Design review of a nanobody against a Bowmanella DUF3019 protein

The binder covered a surface of the Bowmanella DUF3019 domain-containing protein made mostly of β-strands, with loops at its margins. The surface mixed aliphatic side chains with polar and charged ones.

Target sequence: MLLLGFATNANQAPAQLLVSPDTCVTINKGRTCYTQVSIEWHLPQTGDYCLFLAGLSEPLACWQNRQQGNWQFEFSSSTSTTLLLKQGNEVLLSQEIQVNWVYESQRRKRNWRLF

Starting nanobody (VHH): QVKLQESGGGLVQPGGSLRLSCASSVPVSSLALIGWYRQAPGKQRELVAGINSRGRALYADSVKGRFTISRDDAKNTVFLQMNSLTTEDTAVYYCNALLEEGGDYDKYWGQGTQVTVSS

In silico complex, binder last:
């Protein structure tokens, strides 16, 4: 019964989009960074939702008739990227996966030390 | 390019109220998502409240019923009314906006404003 489901969910999950890790570290600026990313989301209402990487038209995953979900994927990018949780075309939550680097080097400058 | 300027933070006693403002350099109605996150010392930054382009507001469970997010399109400003404050609400509050341009999404952060709830 829909009324019982609505009434018994007094402890609705918070609105959250959790990303782990939220940072991918590569050796040098401009290099592609690879990491396995785990996503967990919660929304206060049951619905149909899809997770996207910004700039891509295909969703990473979709859920029907849910108010929470999780997903894992292999992230690969040389730049920081935004994750979006949408209902239809409506953006509800977003998070960013940062791409950082250890060395601030330009490809051409140092070339190589032979020793 | 979106610039965000927060204001309204400060020191307040438990049970008190504050109103945060976030002024945007672009129309707030054109943003895909805008709202507040907060970060207390030693904790992860967490969503507090957000409002999207269609006016749908979402709240973290810890602030639901006490905080209200609203949007003033004429002033290009988003407000966070914070009532019944407790020491657990002490944090730096950051305005965050998500702009969609040509299928891409860019995030912008304000500098943050300190909220301290202490007797």

Residues are numbered sequentially along each chain, not by an antibody scheme. All structures were computed, and every binding outcome is a prediction drawn from a modelled interface rather than a measurement. Mutations were always in the binder and were made on the running best, initially the starting design.

1. Arg56→Leu + Leu58→Gln changed CDR2. Arg56 had formed a salt bridge with target Glu90, hydrogen-bonded to Gln87 and touched Leu92, while Leu58 had rested on target Ala15, Leu43, Pro44, Leu92 and Leu93. In predicted binding against the running best, the advantage went to the variant, which was carried forward. The pose shifted: Leu56 settled on target Ala15, Pro44 and Leu92, Gln58 hydrogen-bonded to the backbone of target Leu17 and Ser94, and the framework gained bonds to target Gln16 and Gln98. Leu56 may have taken over the nonpolar patch while Gln58 anchored the strands, though neither mutation was tested alone.

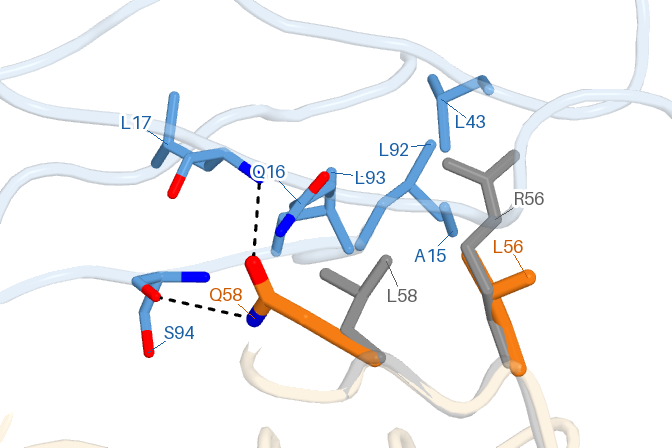
Arg56→Leu + Leu58→Gln near target Ala15, Leu17, Leu92 and Ser94, with the old binder laid onto the new pose, old side chains gray, new ones orange and target residues blue. In every panel, a dashed line is a polar contact in that particular model; the discussion ignores those that don't recur across predictions.

2. Gln58→Tyr replaced the amide that bonded to the target backbone and lay against target Gln16 and Leu93. As a result, predicted affinity fell sharply, and the variant was dropped. It could not be placed reliably on the target. A bulky ring probably could not reproduce the amide's hydrogen bonds.

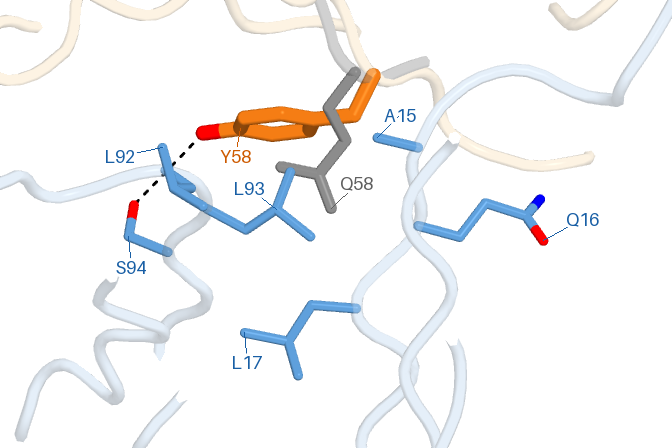
Gln58→Tyr beside target Gln16, Leu17, Leu93 and Ser94.

3. Leu56→Ile + Gln58→Val altered both the leucine on target Ala15, Pro44 and Leu92 and the backbone-binding glutamine. The pair left the modelled hold far looser than that of the running best and was discarded. No dependable binding mode emerged. Valine's side chain cannot hydrogen-bond, a plausible cause, but isoleucine may have contributed.

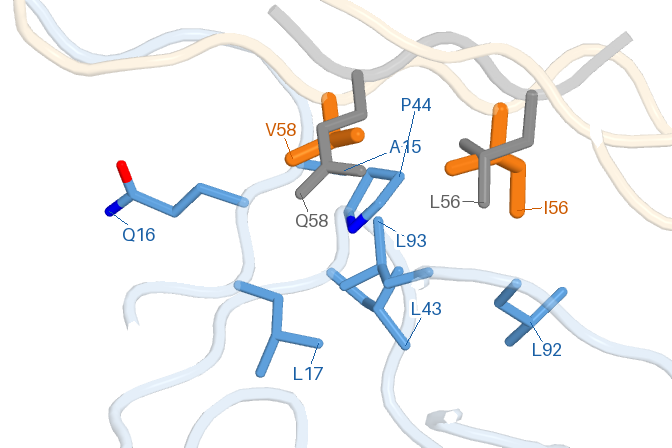
Leu56→Ile + Gln58→Val with target Ala15, Leu17, Pro44 and Leu92.

4. Leu56→Ser changed only the residue covering target Ala15, Pro44 and Leu92. The predicted advantage stayed with the running best by a wide margin. The variant's placement was uncertain, and a small polar side chain presumably left this hydrophobic patch poorly covered.

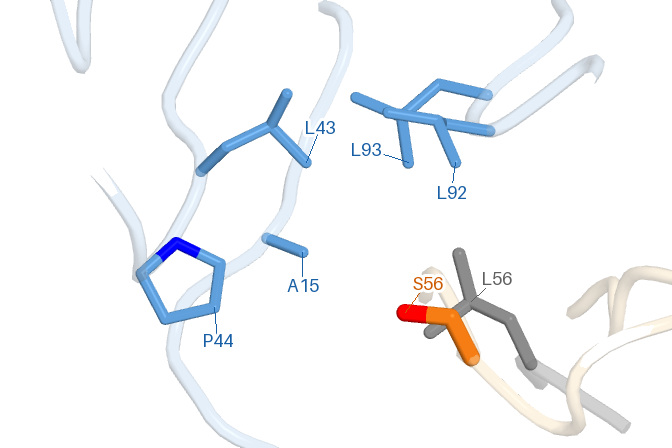
Leu56→Ser facing target Ala15, Pro44 and Leu92.

5. Leu33→Ile reshaped a CDR1 residue that now touched target Val91 and Ser94. Predicted affinity increased, and the variant became the running best. Ile33 contacted target Val91 and Leu93, and binder Leu98 reached target Thr82. Branching nearer the backbone may have fitted this strand better.

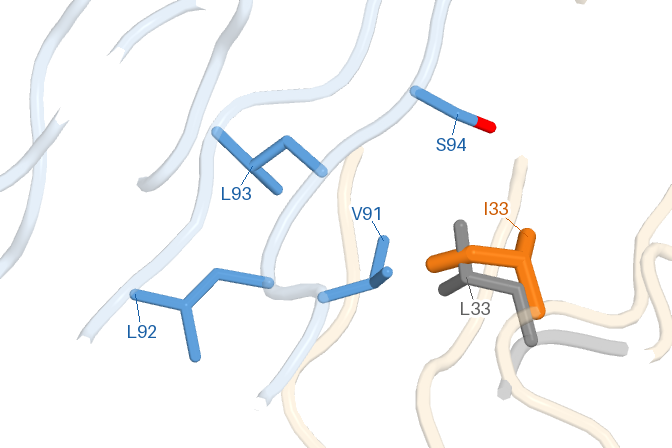
Leu33→Ile along target Val91, Leu92, Leu93 and Ser94.

6. Arg54→Asn removed a CDR2 salt bridge to target Glu90 and a hydrogen bond to target Gln87. It left the computed hold about as it was, and Arg54 stayed. Binder Asn54 and Asn52 both hydrogen-bonded to target Glu90, which may have offset the lost charge pair.

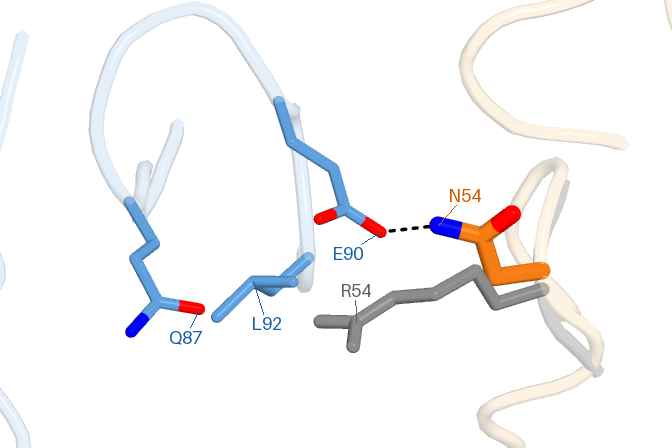
Arg54→Asn near target Gln87, Glu90 and Leu92.

7. Asn52→Leu + Gln58→Asn changed two amides bonded to the target backbone, Asn52 at Val91 and Gln58 at Leu17 and Ser94. The running best kept a large advantage in predicted binding. The variant's contacts could not be established. Leucine lacks an amide and asparagine is shorter than glutamine, so either anchor, or both, could have failed.

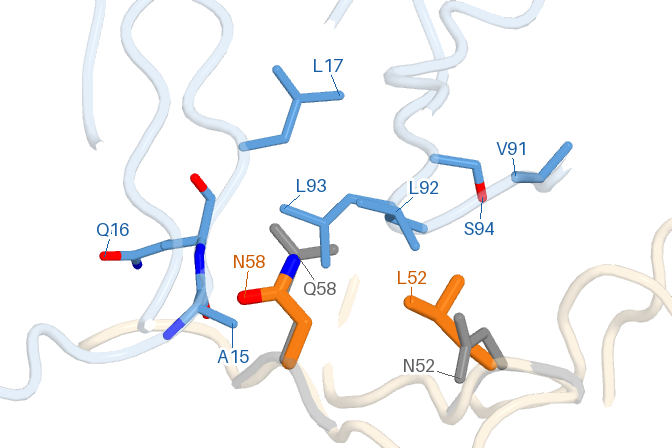
Asn52→Leu + Gln58→Asn laid onto the earlier design's pose, with target Leu17, Val91 and Ser94.

8. Asn52→Thr changed only the residue that bonded to the backbone of target Val91 and touched Leu92. Expected affinity decreased greatly, so Asn52 was retained. Thr52 still touched target Leu92 but lacked the backbone bond, and CDR3 lost contact with target Thr82 and Ala54. Threonine's hydroxyl probably could not reach as far as the amide.

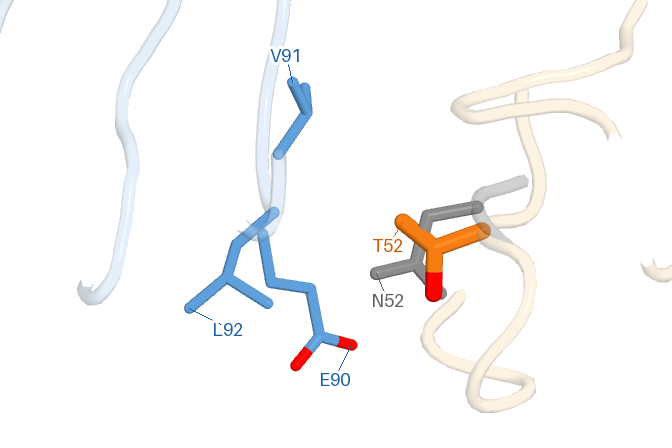
Asn52→Thr beside target Glu90, Val91 and Leu92.

9. Leu98→Gln put a polar group where CDR3 touched target Thr82. The predicted hold was essentially unchanged, and the mutation was not kept. The new glutamine hydrogen-bonded to target Ser94 and binder Glu100 paired with target Lys86, but binder Tyr105 lost its contacts with target Lys86 and Val91. Gains and losses apparently cancelled.

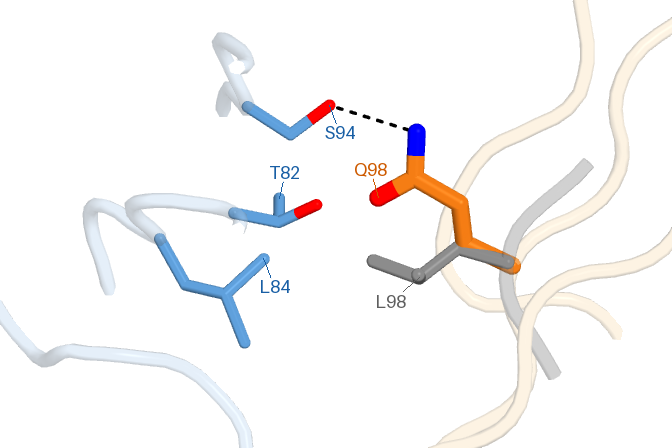
Leu98→Gln near target Thr82, Leu84 and Ser94.

10. Tyr59→Asn + Leu98→Phe changed a CDR2 residue whose backbone bonded to target Gln16, along with the leucine on target Thr82. Predicted binding favored the running best, which stood. The backbone bond survived and Phe98 met target Ala54 and Leu84, but binder Tyr105 left target Val91 and binder Lys64 lost its bond to target Gln16. The new ring may have competed with Tyr105, although the mutations' effects were not separated.

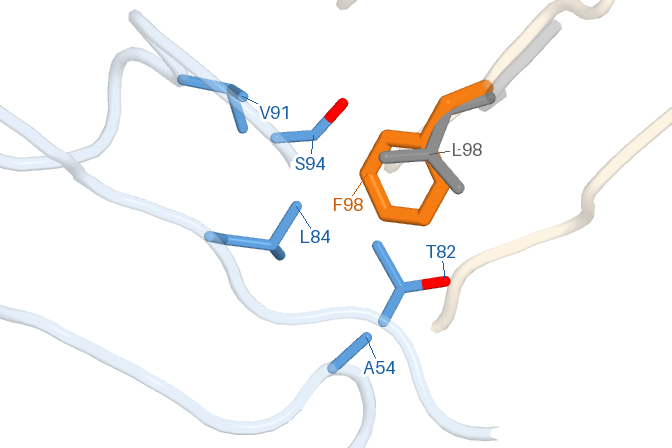
Leu98→Phe among target Ala54, Thr82, Leu84 and Val91.

11. Arg54→Gly + Leu98→Asn replaced the arginine on target Gln87 and Glu90 and the leucine on target Thr82. Computed affinity decreased, and the pair was set aside. Gly54 only grazed target Glu90, and Asn98 scarcely reached target Thr82 and Ser94. Unlike Asn54 and Gln98 in earlier variants, neither supplied a replacement hydrogen bond, which may explain the decline.

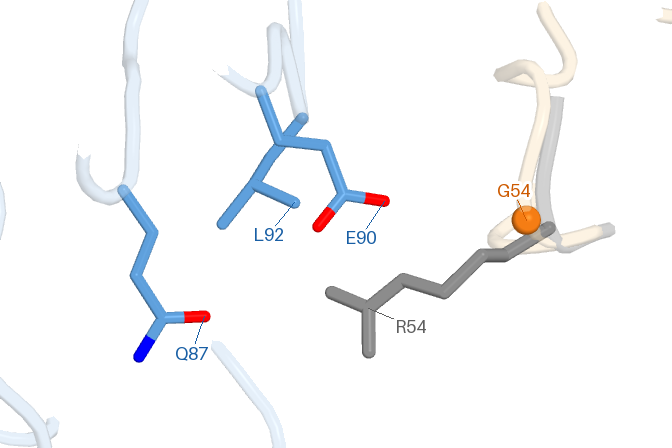
Arg54→Gly with target Gln87, Glu90 and Leu92.

12. Ile33→Thr + Lys107→Leu changed the residue on target Val91 and Leu93 and a CDR3 lysine then salt-bridged to target Glu96. The pair left the modelled hold tighter and became the running best. Thr33 hydrogen-bonded to target Ser94, while Leu107 made little contact. Binder Tyr37 gained a bond to the backbone of target Glu96, and binder Trp109 settled against that residue. These gains seemingly outweighed the lost contacts, but neither mutation could be credited alone.

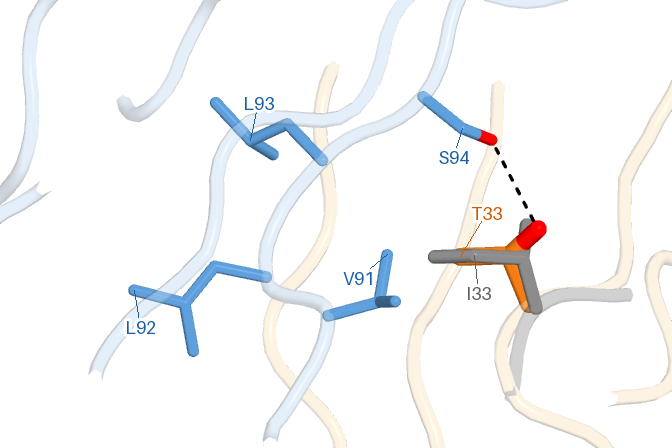
Ile33→Thr beside target Val91, Leu93 and Ser94.

13. Thr33→Leu restored the original residue in place of the hydroxyl bonded to target Ser94. In predicted binding, the running best stayed far ahead. Leu33 touched target Val91 and Ser94 without the hydrogen bond, while binder Asn52 and Trp109 lost their packing against target Leu92 and Glu96, respectively. Together with variant 5, this suggested a preference for β-branching, perhaps helped by a hydroxyl.

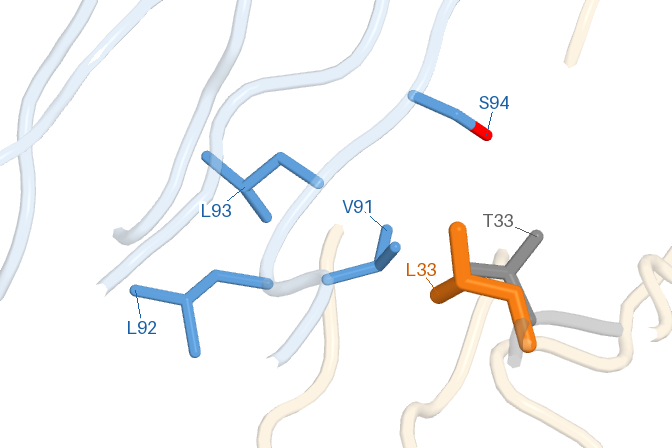
Thr33→Leu along target Val91, Leu92, Leu93 and Ser94.

14. Tyr59→Val changed a residue that met target Gln16 through its own backbone. Predicted affinity held about level, and Tyr59 remained. Val59 made the same bond, so the ring appeared to contribute little.

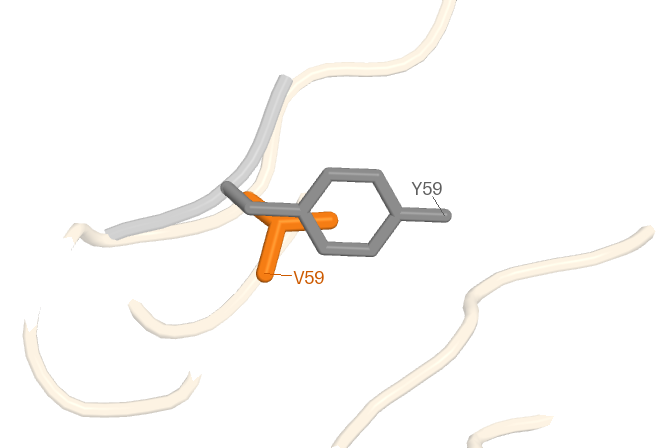
Tyr59→Val, with no target residue close enough to be drawn.

15. Arg54→Asp + Tyr105→Phe altered the salt-bridge partner of target Glu90 and the CDR3 tyrosine that covered target Ala54, Leu84 and Val91 while bonding to Lys86. The expected hold became far looser, and the pair was rejected. The model gave no trustworthy arrangement. Repulsion between aspartate and target Glu90, loss of the tyrosine hydroxyl, or both could have been responsible.

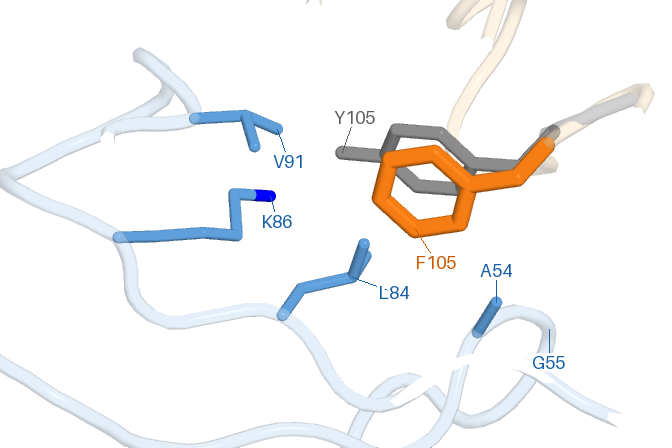
Tyr105→Phe laid onto the earlier design's pose, near target Ala54, Leu84, Lys86 and Val91.

16. Gln58→Val + Tyr105→Ser replaced the amide bonded to target Leu17 and Ser94 and the ring over target Ala54, Leu84 and Val91. The running best retained a large predicted advantage. The variant's orientation was unresolved. Losing Gln58 had accompanied steep declines before, so the cost of removing the ring could not be judged separately.

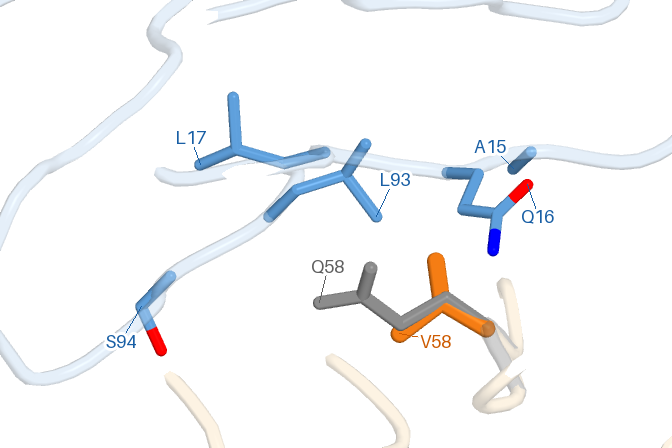
Gln58→Val laid onto the earlier design's pose, with target Gln16, Leu17, Leu93 and Ser94.

The best design overall was variant 12, carrying Leu33→Thr + Arg56→Leu + Leu58→Gln + Lys107→Leu relative to the start. It was predicted to bind far better than the starting design, with a confidently modelled interface.

Final sequence: QVKLQESGGGLVQPGGSLRLSCASSVPVSSLATIGWYRQAPGKQRELVAGINSRGLAQYADSVKGRFTISRDDAKNTVFLQMNSLTTEDTAVYYCNALLEEGGDYDLYWGQGTQVTVSS

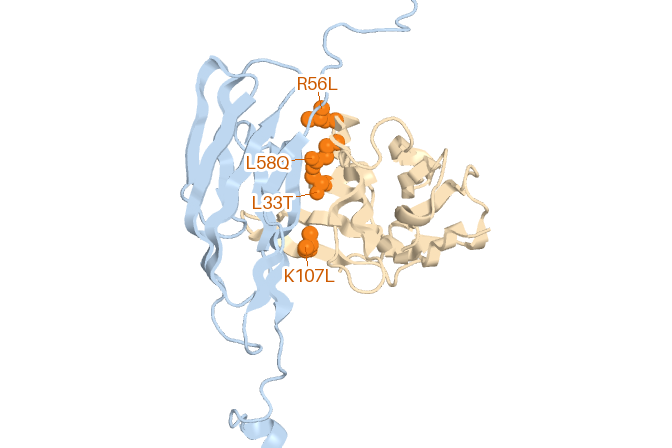
The final complex, with the target pale blue, the binder pale orange and side chains that differ from the start shown as orange spheres.

The predictions favored a binder that followed the target strand from Glu90 to Glu96, combining backbone hydrogen bonds with nonpolar cover. In CDR2 that meant amides at binder Asn52 and Gln58, reaching the backbone of target Val91, Leu17 and Ser94, and hydrophobic Leu56 over target Ala15, Pro44 and Leu92. Binder position 33 did better with a β-branched residue than with leucine, and position 54 accepted arginine or asparagine as a partner for target Glu90. Binder Tyr105 looked worth preserving, though it was never changed alone, and framework contacts with target Gln16 and Glu96 extended the interface. The binder tolerated valine at 59 and glutamine at 98.

The predictions argued against threonine at binder position 52, serine at 56 and leucine at 33, and every variant that replaced Gln58 fared far worse. On the weaker evidence of paired mutations, they also discouraged glycine or aspartate at 54 and phenylalanine or asparagine at 98.